The starting design is a 66-residue minibinder modelled against the ribonuclease E inhibitor RraB from the Terrabacteria group.

Starting design: MARRAVILEFPDADGNTYVAHSSRGALEELDALERAAFTAERYVARVDPDESVPMTRAELRELLEQ

Target: MSWLSKVLGGSKKQPSQQAAKGSLDQATLGQLARAGADLGKATDVVNYLYLPDEALAQEAGLELRSAGFAVQVRPAAKGPTWLARANKDMIPTAANIQQMREQFEGLASRLGGEYDGWEAAITR

This is the structural model for those sequences.
């Protein structure tokens, strides 16, 4: 699994990442619905953003807390980066998830980090 | 056949279930479950070809760390 990501990530000729990320978000929303979630109800949505060091992760945390997220900053489980784990209750519509992704990807770009993705609780 | 992201279901100690795509974040959740001494078996749902693959916590961690 990881060798494909490393090979693709090292290529100068990468496919469109926005289209691939939209497909990933749609698959996750689809599984939420299949698992019995009511996608019209607010649920806990958790985002994983990785920053190069603690100071940048704390800076991201301040911005995300101002946007209404609860944020935990800690060393990443793997590798030398720092995790900004940000969650809040939100209605997980496709539009809301896309807007959220744009916010996290923009923050990652400004601070030199990487937005990994999100998870959501199943709320029936 | 093109590969798709693995979609994961993670129970927590309070009985909630989260749906995630396979990612570094899944490792963070496995670490949190381990700290809570939560040892129940977990499912890994594979989107392509859309079948469930039951895995232990150790097997899932190995998959995500590759």
């Amino acid at each position: 699994m990881s060798w494909l990501s490393k090979v693709l990530g090292g290529s100068k000729k990468q496919p469109s990442q926005q289209a691939a990320k939209g497909s990933l978000d749609q698959a996750t929303l689809g599984q939420l619905a299949r698992a019995g979630a009511d996608l019209g109800k607010a649920t806990d949505v958790v985002n994983y953003l990785y920053l190069p060091d603690e100071a940048l992760a704390q800076e991201a945390g301040l911005e995300l807390r101002s946007a209404g997220f609860a944020v935990q900053v800690r060393p990443a489980a793997k590798g030398p980066t720092w995790l900004a784990r940000a969650n809040k209750d939100m209605i997980p519509t496709a539009a809301n998830i896309q807007q959220m992704r744009e916010q996290f990807e923009g923050l990652a770009s400004r601070l030199g980090g990487e937005y990994d993705g999100w998870e959501a609780a199943i709320t029936r | 056949m093109a590969r798709r992201a693995v979609i994961l279901e993670f129970p927590d100690a309070d009985g909630n279930t989260y749906v995630a795509h396979s990612s570094r974040g899944a490792l963070e959740e496995l670490d949190a479950l381990e700290r809570a001494a939560f040892t129940a078996e977990r499912y890994v749902a594979r989107v392509d070809p859309d079948e469930s693959v039951p895995m232990t916590r150790a097997e899932l961690r190995e998959l995500l760390e590759q």

The binder's second strand pairs with the target backbone at Ala120 and Ile122. Binder Ile7, Val19 and His21 lie along the target helix containing Thr28 and Gln31, while the binder's first helix rests on the sheet around target Tyr48, Tyr50 and Asp116. All structures and outcomes here are computed predictions, plausible but untested by experiment.

What follows from changing binder His21 to Gln and Glu29 to Arg?

Prediction: Computed binding goes up, making this variant the incumbent, the design that further mutations build on. In a shifted pose, loop residue Gln21 adds hydrogen bonds to target Asp25, Arg101 and the Trp118 backbone. Helix residue Arg29 turns repulsion from target Glu119 into a salt bridge, but does the reverse at target Arg85. Either mutation could be responsible.

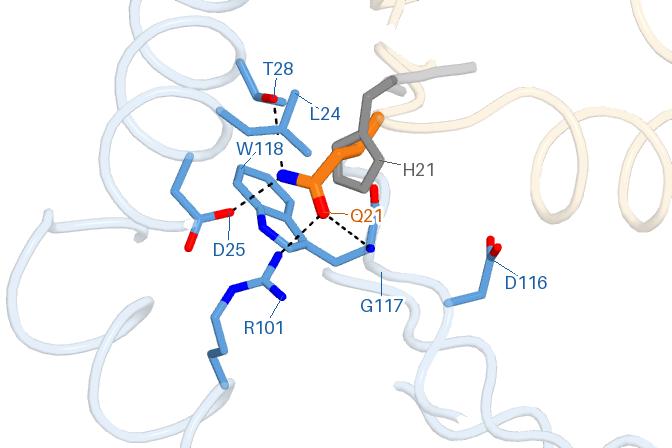
His21 to Gln, with the old side chain gray, the new one orange, and target residues including Asp25, Arg101 and Trp118 blue. Throughout, dashed lines are the polar contacts of just the one model drawn; the text goes by what most predictions agree on, which may be fewer bonds.

How does Gln21 to Phe fare with Arg35 to Met?

Prediction: The ranking holds steady, and the incumbent stays. Phe21 gives up the loop's hydrogen bonds, while Met35 removes a like charge near target Arg74. The effects may cancel.

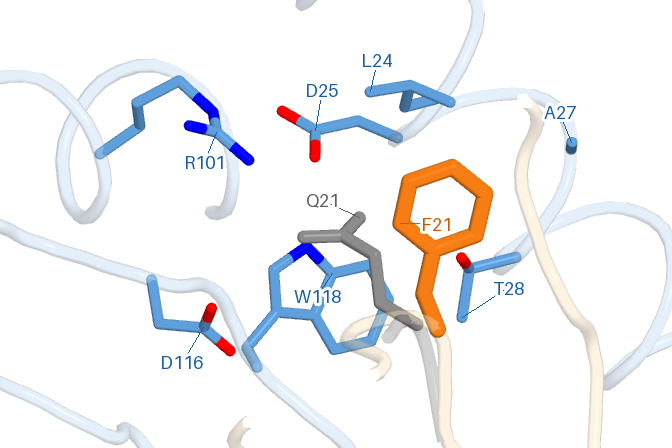
Gln21 to Phe, beside target Leu24, Asp25 and Trp118.

What about Thr17 to Arg, Val19 to Ile and Gln21 to Asn?

Prediction: This variant ranks higher and becomes the incumbent. The pose shifts, and the larger Ile19 adds packing against target Gln31 and Ala35. Arg17 preserves the strand pairing, and Asn21 keeps the loop's hydrogen bonds except that to target Arg101. Fuller packing plausibly contributes.

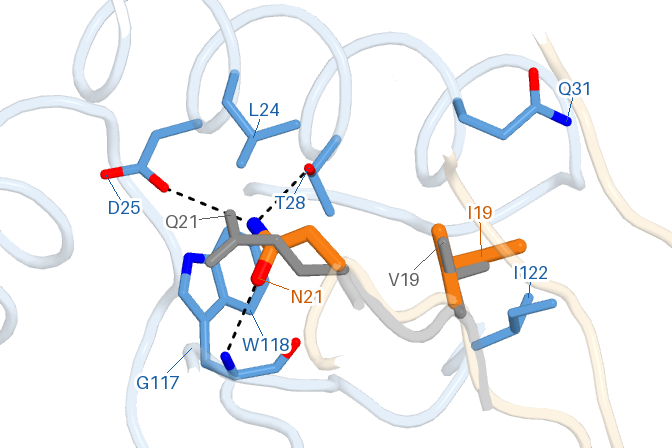
Gln21 to Asn and Val19 to Ile, with target Asp25, Thr28, Gln31 and Trp118.

What happens with Leu27 to Ala and Arg29 to Asn, both in the first helix?

Prediction: The modelled interface deteriorates. Ala27 loses a glancing contact with target Ala77 and Lys78. Asn29 hydrogen-bonds to target Tyr48 and Glu119 but, being neutral, forfeits the salt bridge. Either loss might matter.

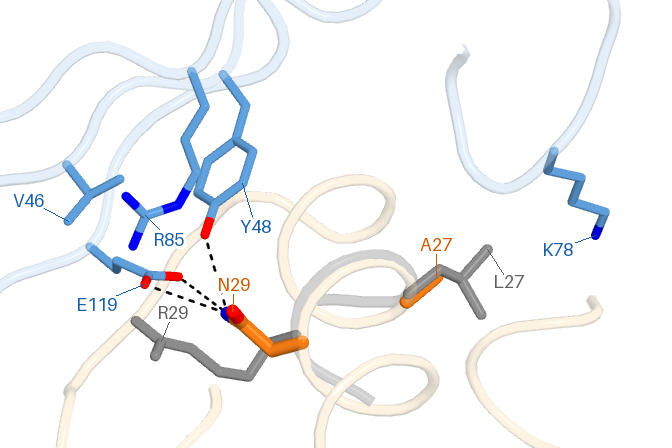
Arg29 to Asn and Leu27 to Ala, near target Tyr48, Lys78 and Glu119.

What does Ala45 to Leu do in the third strand?

Prediction: Computed binding goes up, and Leu45 is carried forward. Neither side chain makes lasting contact with the target, so the benefit is probably indirect. New packing appears elsewhere, including binder Tyr18 against target Asp44.

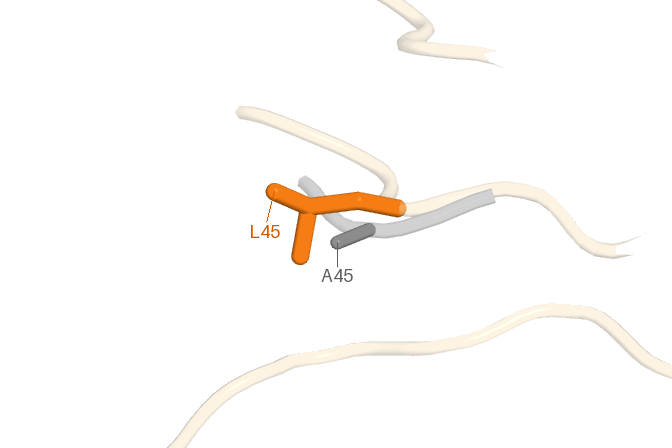
Ala45 to Leu, with no target residue near enough to draw.

How do Ile19 to Val, Ser23 to Leu and Asp50 to Asn fare together?

Prediction: The variant ranks lower. Val19 no longer reaches target Ala35, and Asn50 loses a salt bridge to target Arg34, leaving the cause unresolved. Leu23 retains the backbone hydrogen bond to target Asp116.

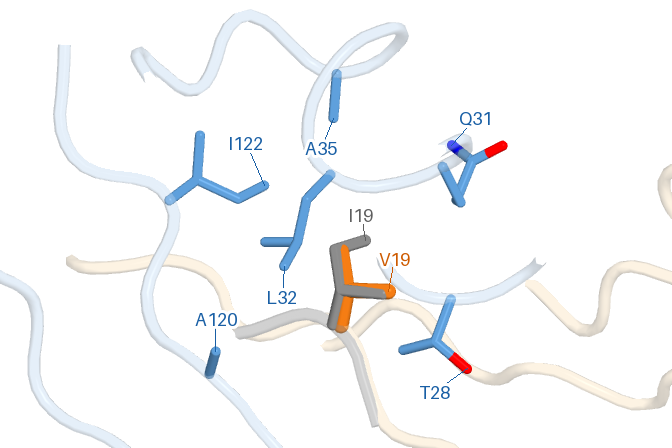
Ile19 to Val, among target Gln31, Leu32 and Ala35.

What if Ser23 changes to Pro?

Prediction: Computed binding is essentially unchanged, and Ser23 stays. Proline lacks an amide hydrogen, and the backbone bond to target Asp116 disappears, suggesting that this bond is dispensable.

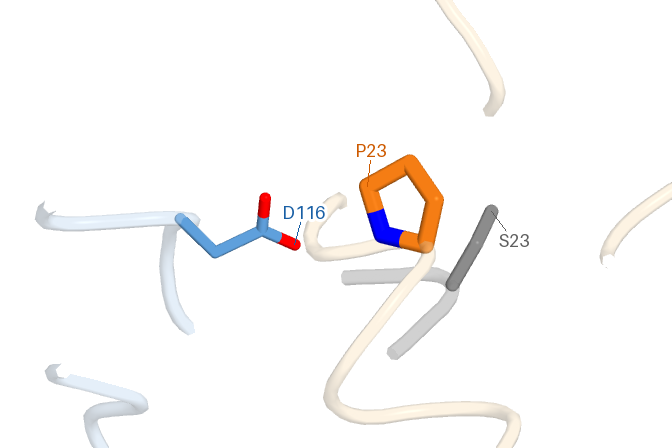
Ser23 to Pro, beside target Asp116.

What comes of Pro11 to Glu in the first strand?

Prediction: Computed binding goes down sharply. Neither residue steadily touches the target, and scattered gains and losses elsewhere offer no clear explanation. Proline's rigidity may help shape the binder.

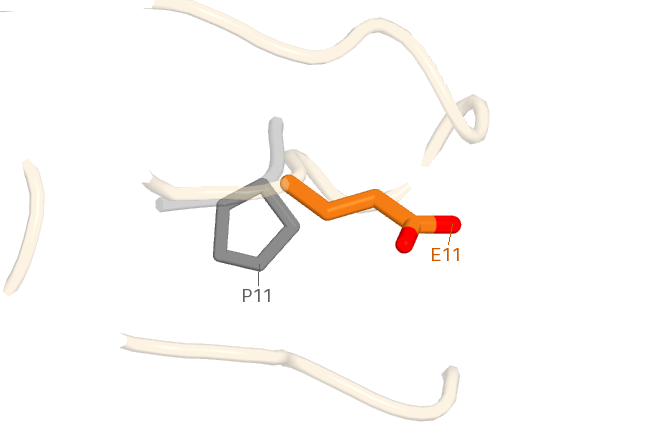
Pro11 to Glu, with the old binder overlaid on the new pose and no target residue nearby.

How does Ser22 to His fare in the loop?

Prediction: It ranks far lower. His22 spreads onto target Tyr48, Trp118 and Glu119, trading a hydrogen bond with target Asp116 for one with Glu119. Despite the added contacts, the ring may fit poorly where serine sat.

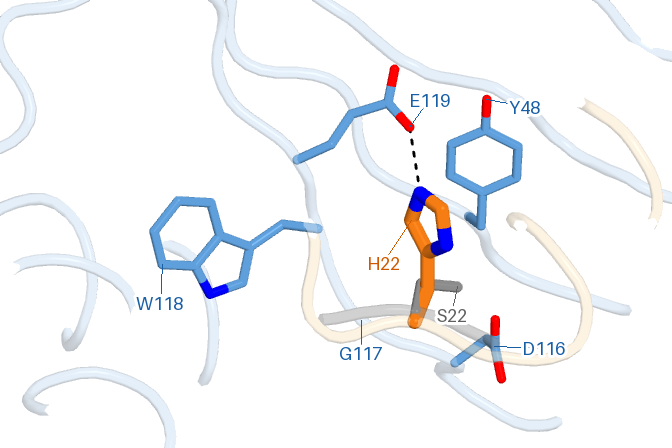
Ser22 to His, with target Tyr48, Asp116 and Glu119.

What does Ile19 to Val do alone?

Prediction: The modelled interface deteriorates badly. Both binder residue 19 and binder Arg46 lose their packing against target Ala35, so isoleucine's extra carbon appears to complete a nonpolar patch. Why the earlier combination containing Val19 suffers less is unclear.

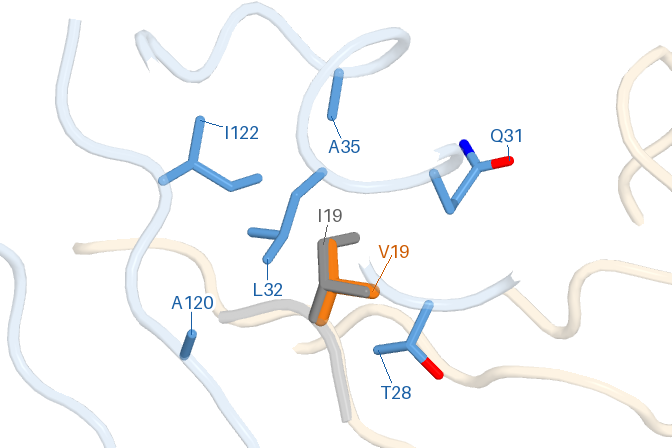
Ile19 to Val, near target Leu32, Ala35 and Ile122.

And the same substitution in the first strand, Ile7 to Val?

Prediction: The modelled interface improves, giving a new incumbent. Val7 lets go of target Leu24 and Ala27 but still meets Thr28 and Gln31, and the backbone of binder Pro49 gains a hydrogen bond to target Gln31. Less bulk may let this helix settle against the binder.

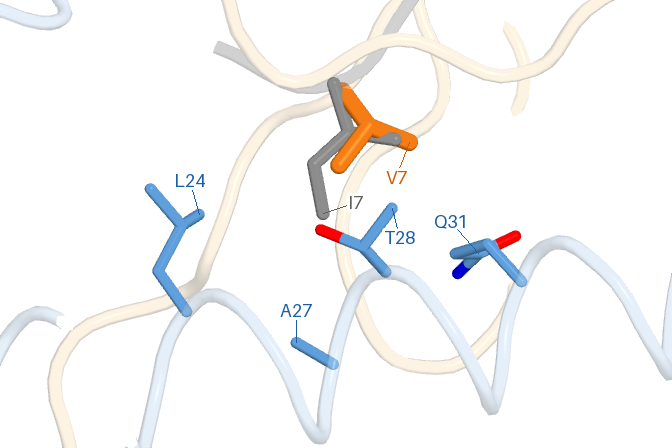
Ile7 to Val, facing target Leu24, Ala27, Thr28 and Gln31.

What results from Asn21 to Ser with Arg29 to Phe?

Prediction: The variant ranks far lower and cannot be placed reliably on the target. The incumbent's Asn21 hydrogen bonds and Arg29 salt bridge are both at stake, but there are no trustworthy new contacts to compare.

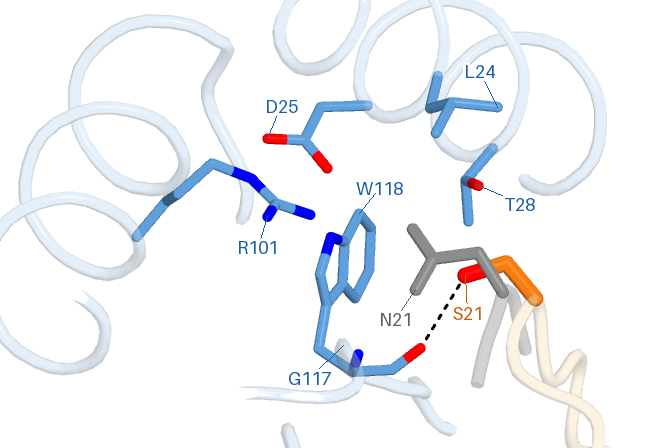
Asn21 to Ser, with target Asp25, Thr28 and Trp118.

What about Ala5 to Asp with Arg46 to Gly?

Prediction: Computed binding goes down steeply. Asp5 gains a salt bridge to target Lys21, but Gly46 loses a hydrogen bond to target Gln31 and packing against Ala35. Glycine might also loosen the third strand, though neither mutation is tested alone.

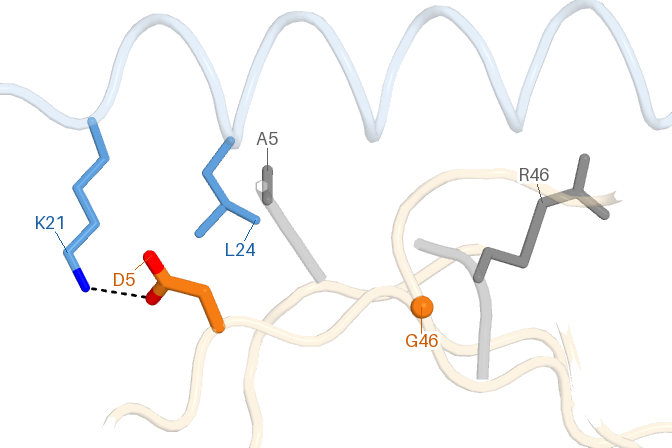
Ala5 to Asp and Arg46 to Gly, with target Lys21 and Leu24 and the old binder overlaid on the new pose.

How do Tyr18 to Trp and Asp48 to Thr fare?

Prediction: Together they rank much lower. Trp18 reaches target Val46 but loses tyrosine's hydrogen bond to target Asp44. Thr48 drops a faint contact with the target helix, and binder Ile19 and Arg46 lose target Ala35, a possible source of the damage.

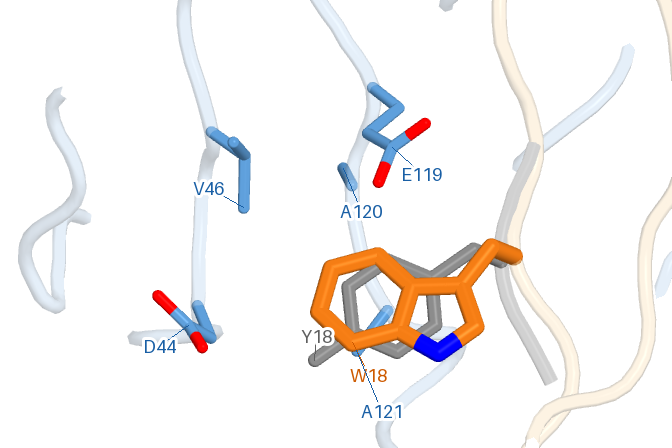
Tyr18 to Trp, beside target Asp44 and Val46.

What happens with Val7 to Ile, Tyr18 to Trp and Ala20 to Ile?

Prediction: The modelled interface deteriorates. Each larger side chain adds packing, Ile20 against target Tyr48, yet the hydrogen bonds from binder residues 18 and 49 vanish. Undoing the favorable Val7 probably contributes.

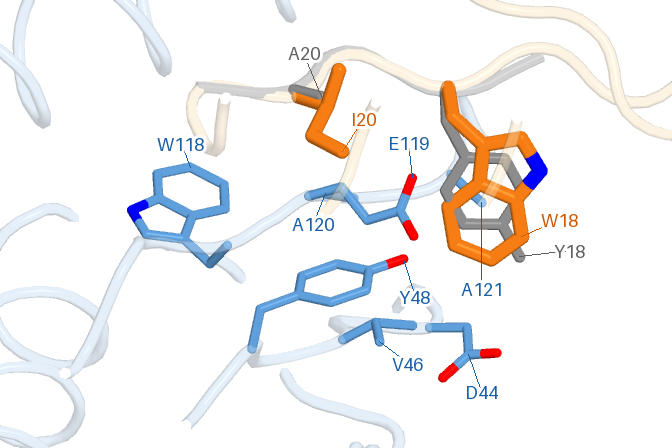
Tyr18 to Trp and Ala20 to Ile, with target Asp44, Tyr48 and Glu119.

What follows from Val6 to Phe with Asp50 to Trp?

Prediction: Computed binding goes down. Phe6 meets target Leu8, and Trp50 leans on target Ala27 and Gln31, where the old residues only grazed the target elsewhere. Binder Pro49 loses its bond to target Gln31, perhaps through crowding.

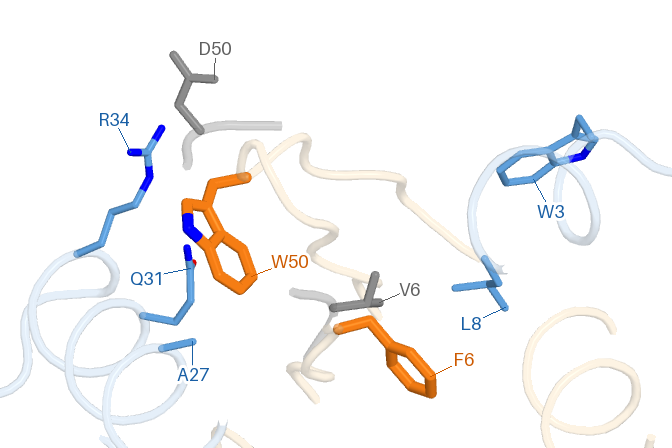
Val6 to Phe and Asp50 to Trp, near target Leu8, Ala27 and Gln31.

What does Tyr18 to Trp do by itself?

Prediction: It ranks about level, and the incumbent stays. Packing against target Val46 seems to offset the lost bond to target Asp44. This points to Thr48, alone or combined with Trp18, in that pair's large decline.

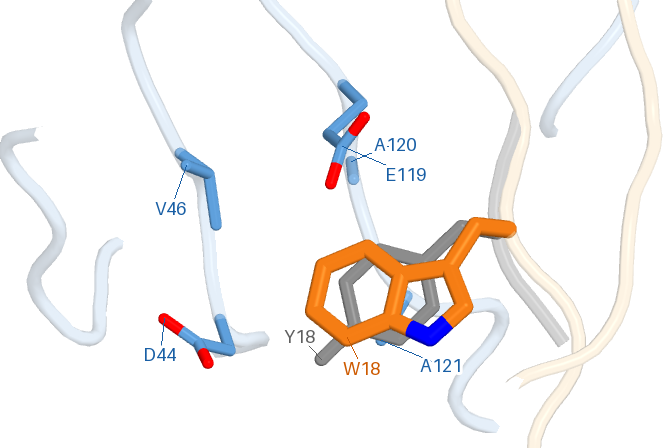
Tyr18 to Trp, among target Asp44, Val46 and Ala121.

How do Val7 to Ile, Tyr18 to Trp and Leu33 to Ala fare?

Prediction: The variant ranks lower. Ile7 regains target Leu24 and Ala27, Trp18 repeats its trade, and binder position 33 stays off the interface. Since Trp18 alone is neutral, Ile7 or an indirect effect of Ala33 is the likelier cause.

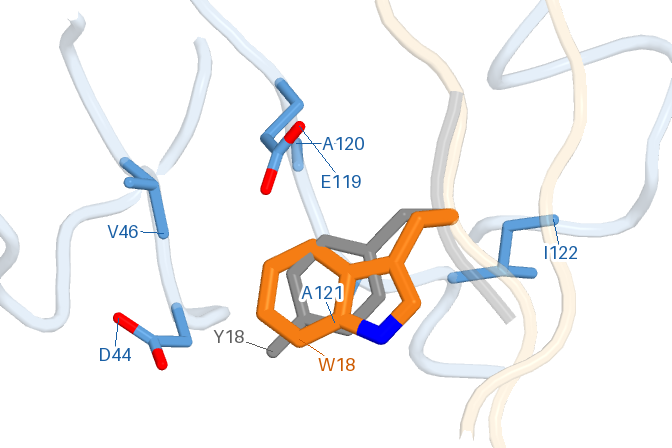
Tyr18 to Trp, with target Asp44, Val46 and Ile122.

The best design ranks far higher than the start and has a confidently predicted interface. It carries Ile7 to Val, Thr17 to Arg, Val19 to Ile, His21 to Asn, Glu29 to Arg and Ala45 to Leu.

Final design: MARRAVVLEFPDADGNRYIANSSRGALERLDALERAAFTAERYVLRVDPDESVPMTRAELRELLEQ

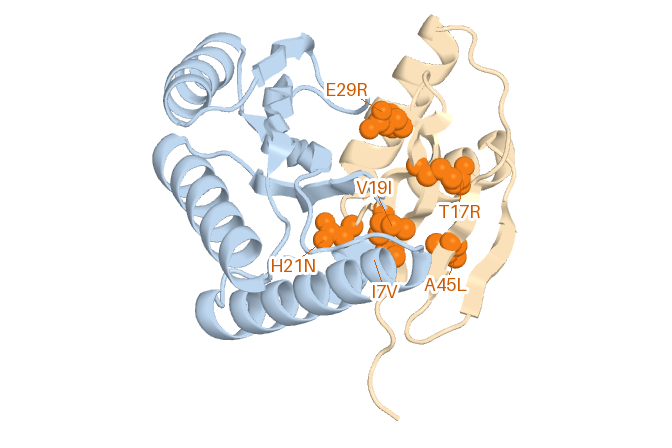
The final complex, with the target pale blue, the binder pale orange and the mutated side chains as orange spheres.

The predictions favor a binder strand paired with target Ala120 and Ile122, and carefully sized nonpolar side chains against the target helix: isoleucine at binder position 19 to reach target Ala35, but the smaller valine at 7. Binder position 18 accepts tyrosine or tryptophan. Polar contacts complete the best model, with binder Asn21 bonding to target Asp25, Thr28 and Trp118, binder Ser22 to target Asp116, and binder Glu28 to target Tyr50. Binder Arg24 and Arg29 pair with target Glu114 and Glu119, respectively.

On the binder, the predictions also favor keeping Arg46 and Asp48 near the target helix, and Pro11 and Leu45 away from the interface. They discourage shortening residue 19, placing histidine at 22, replacing Asn21 and Arg29 together with serine and phenylalanine, and adding bulk merely to gain contacts.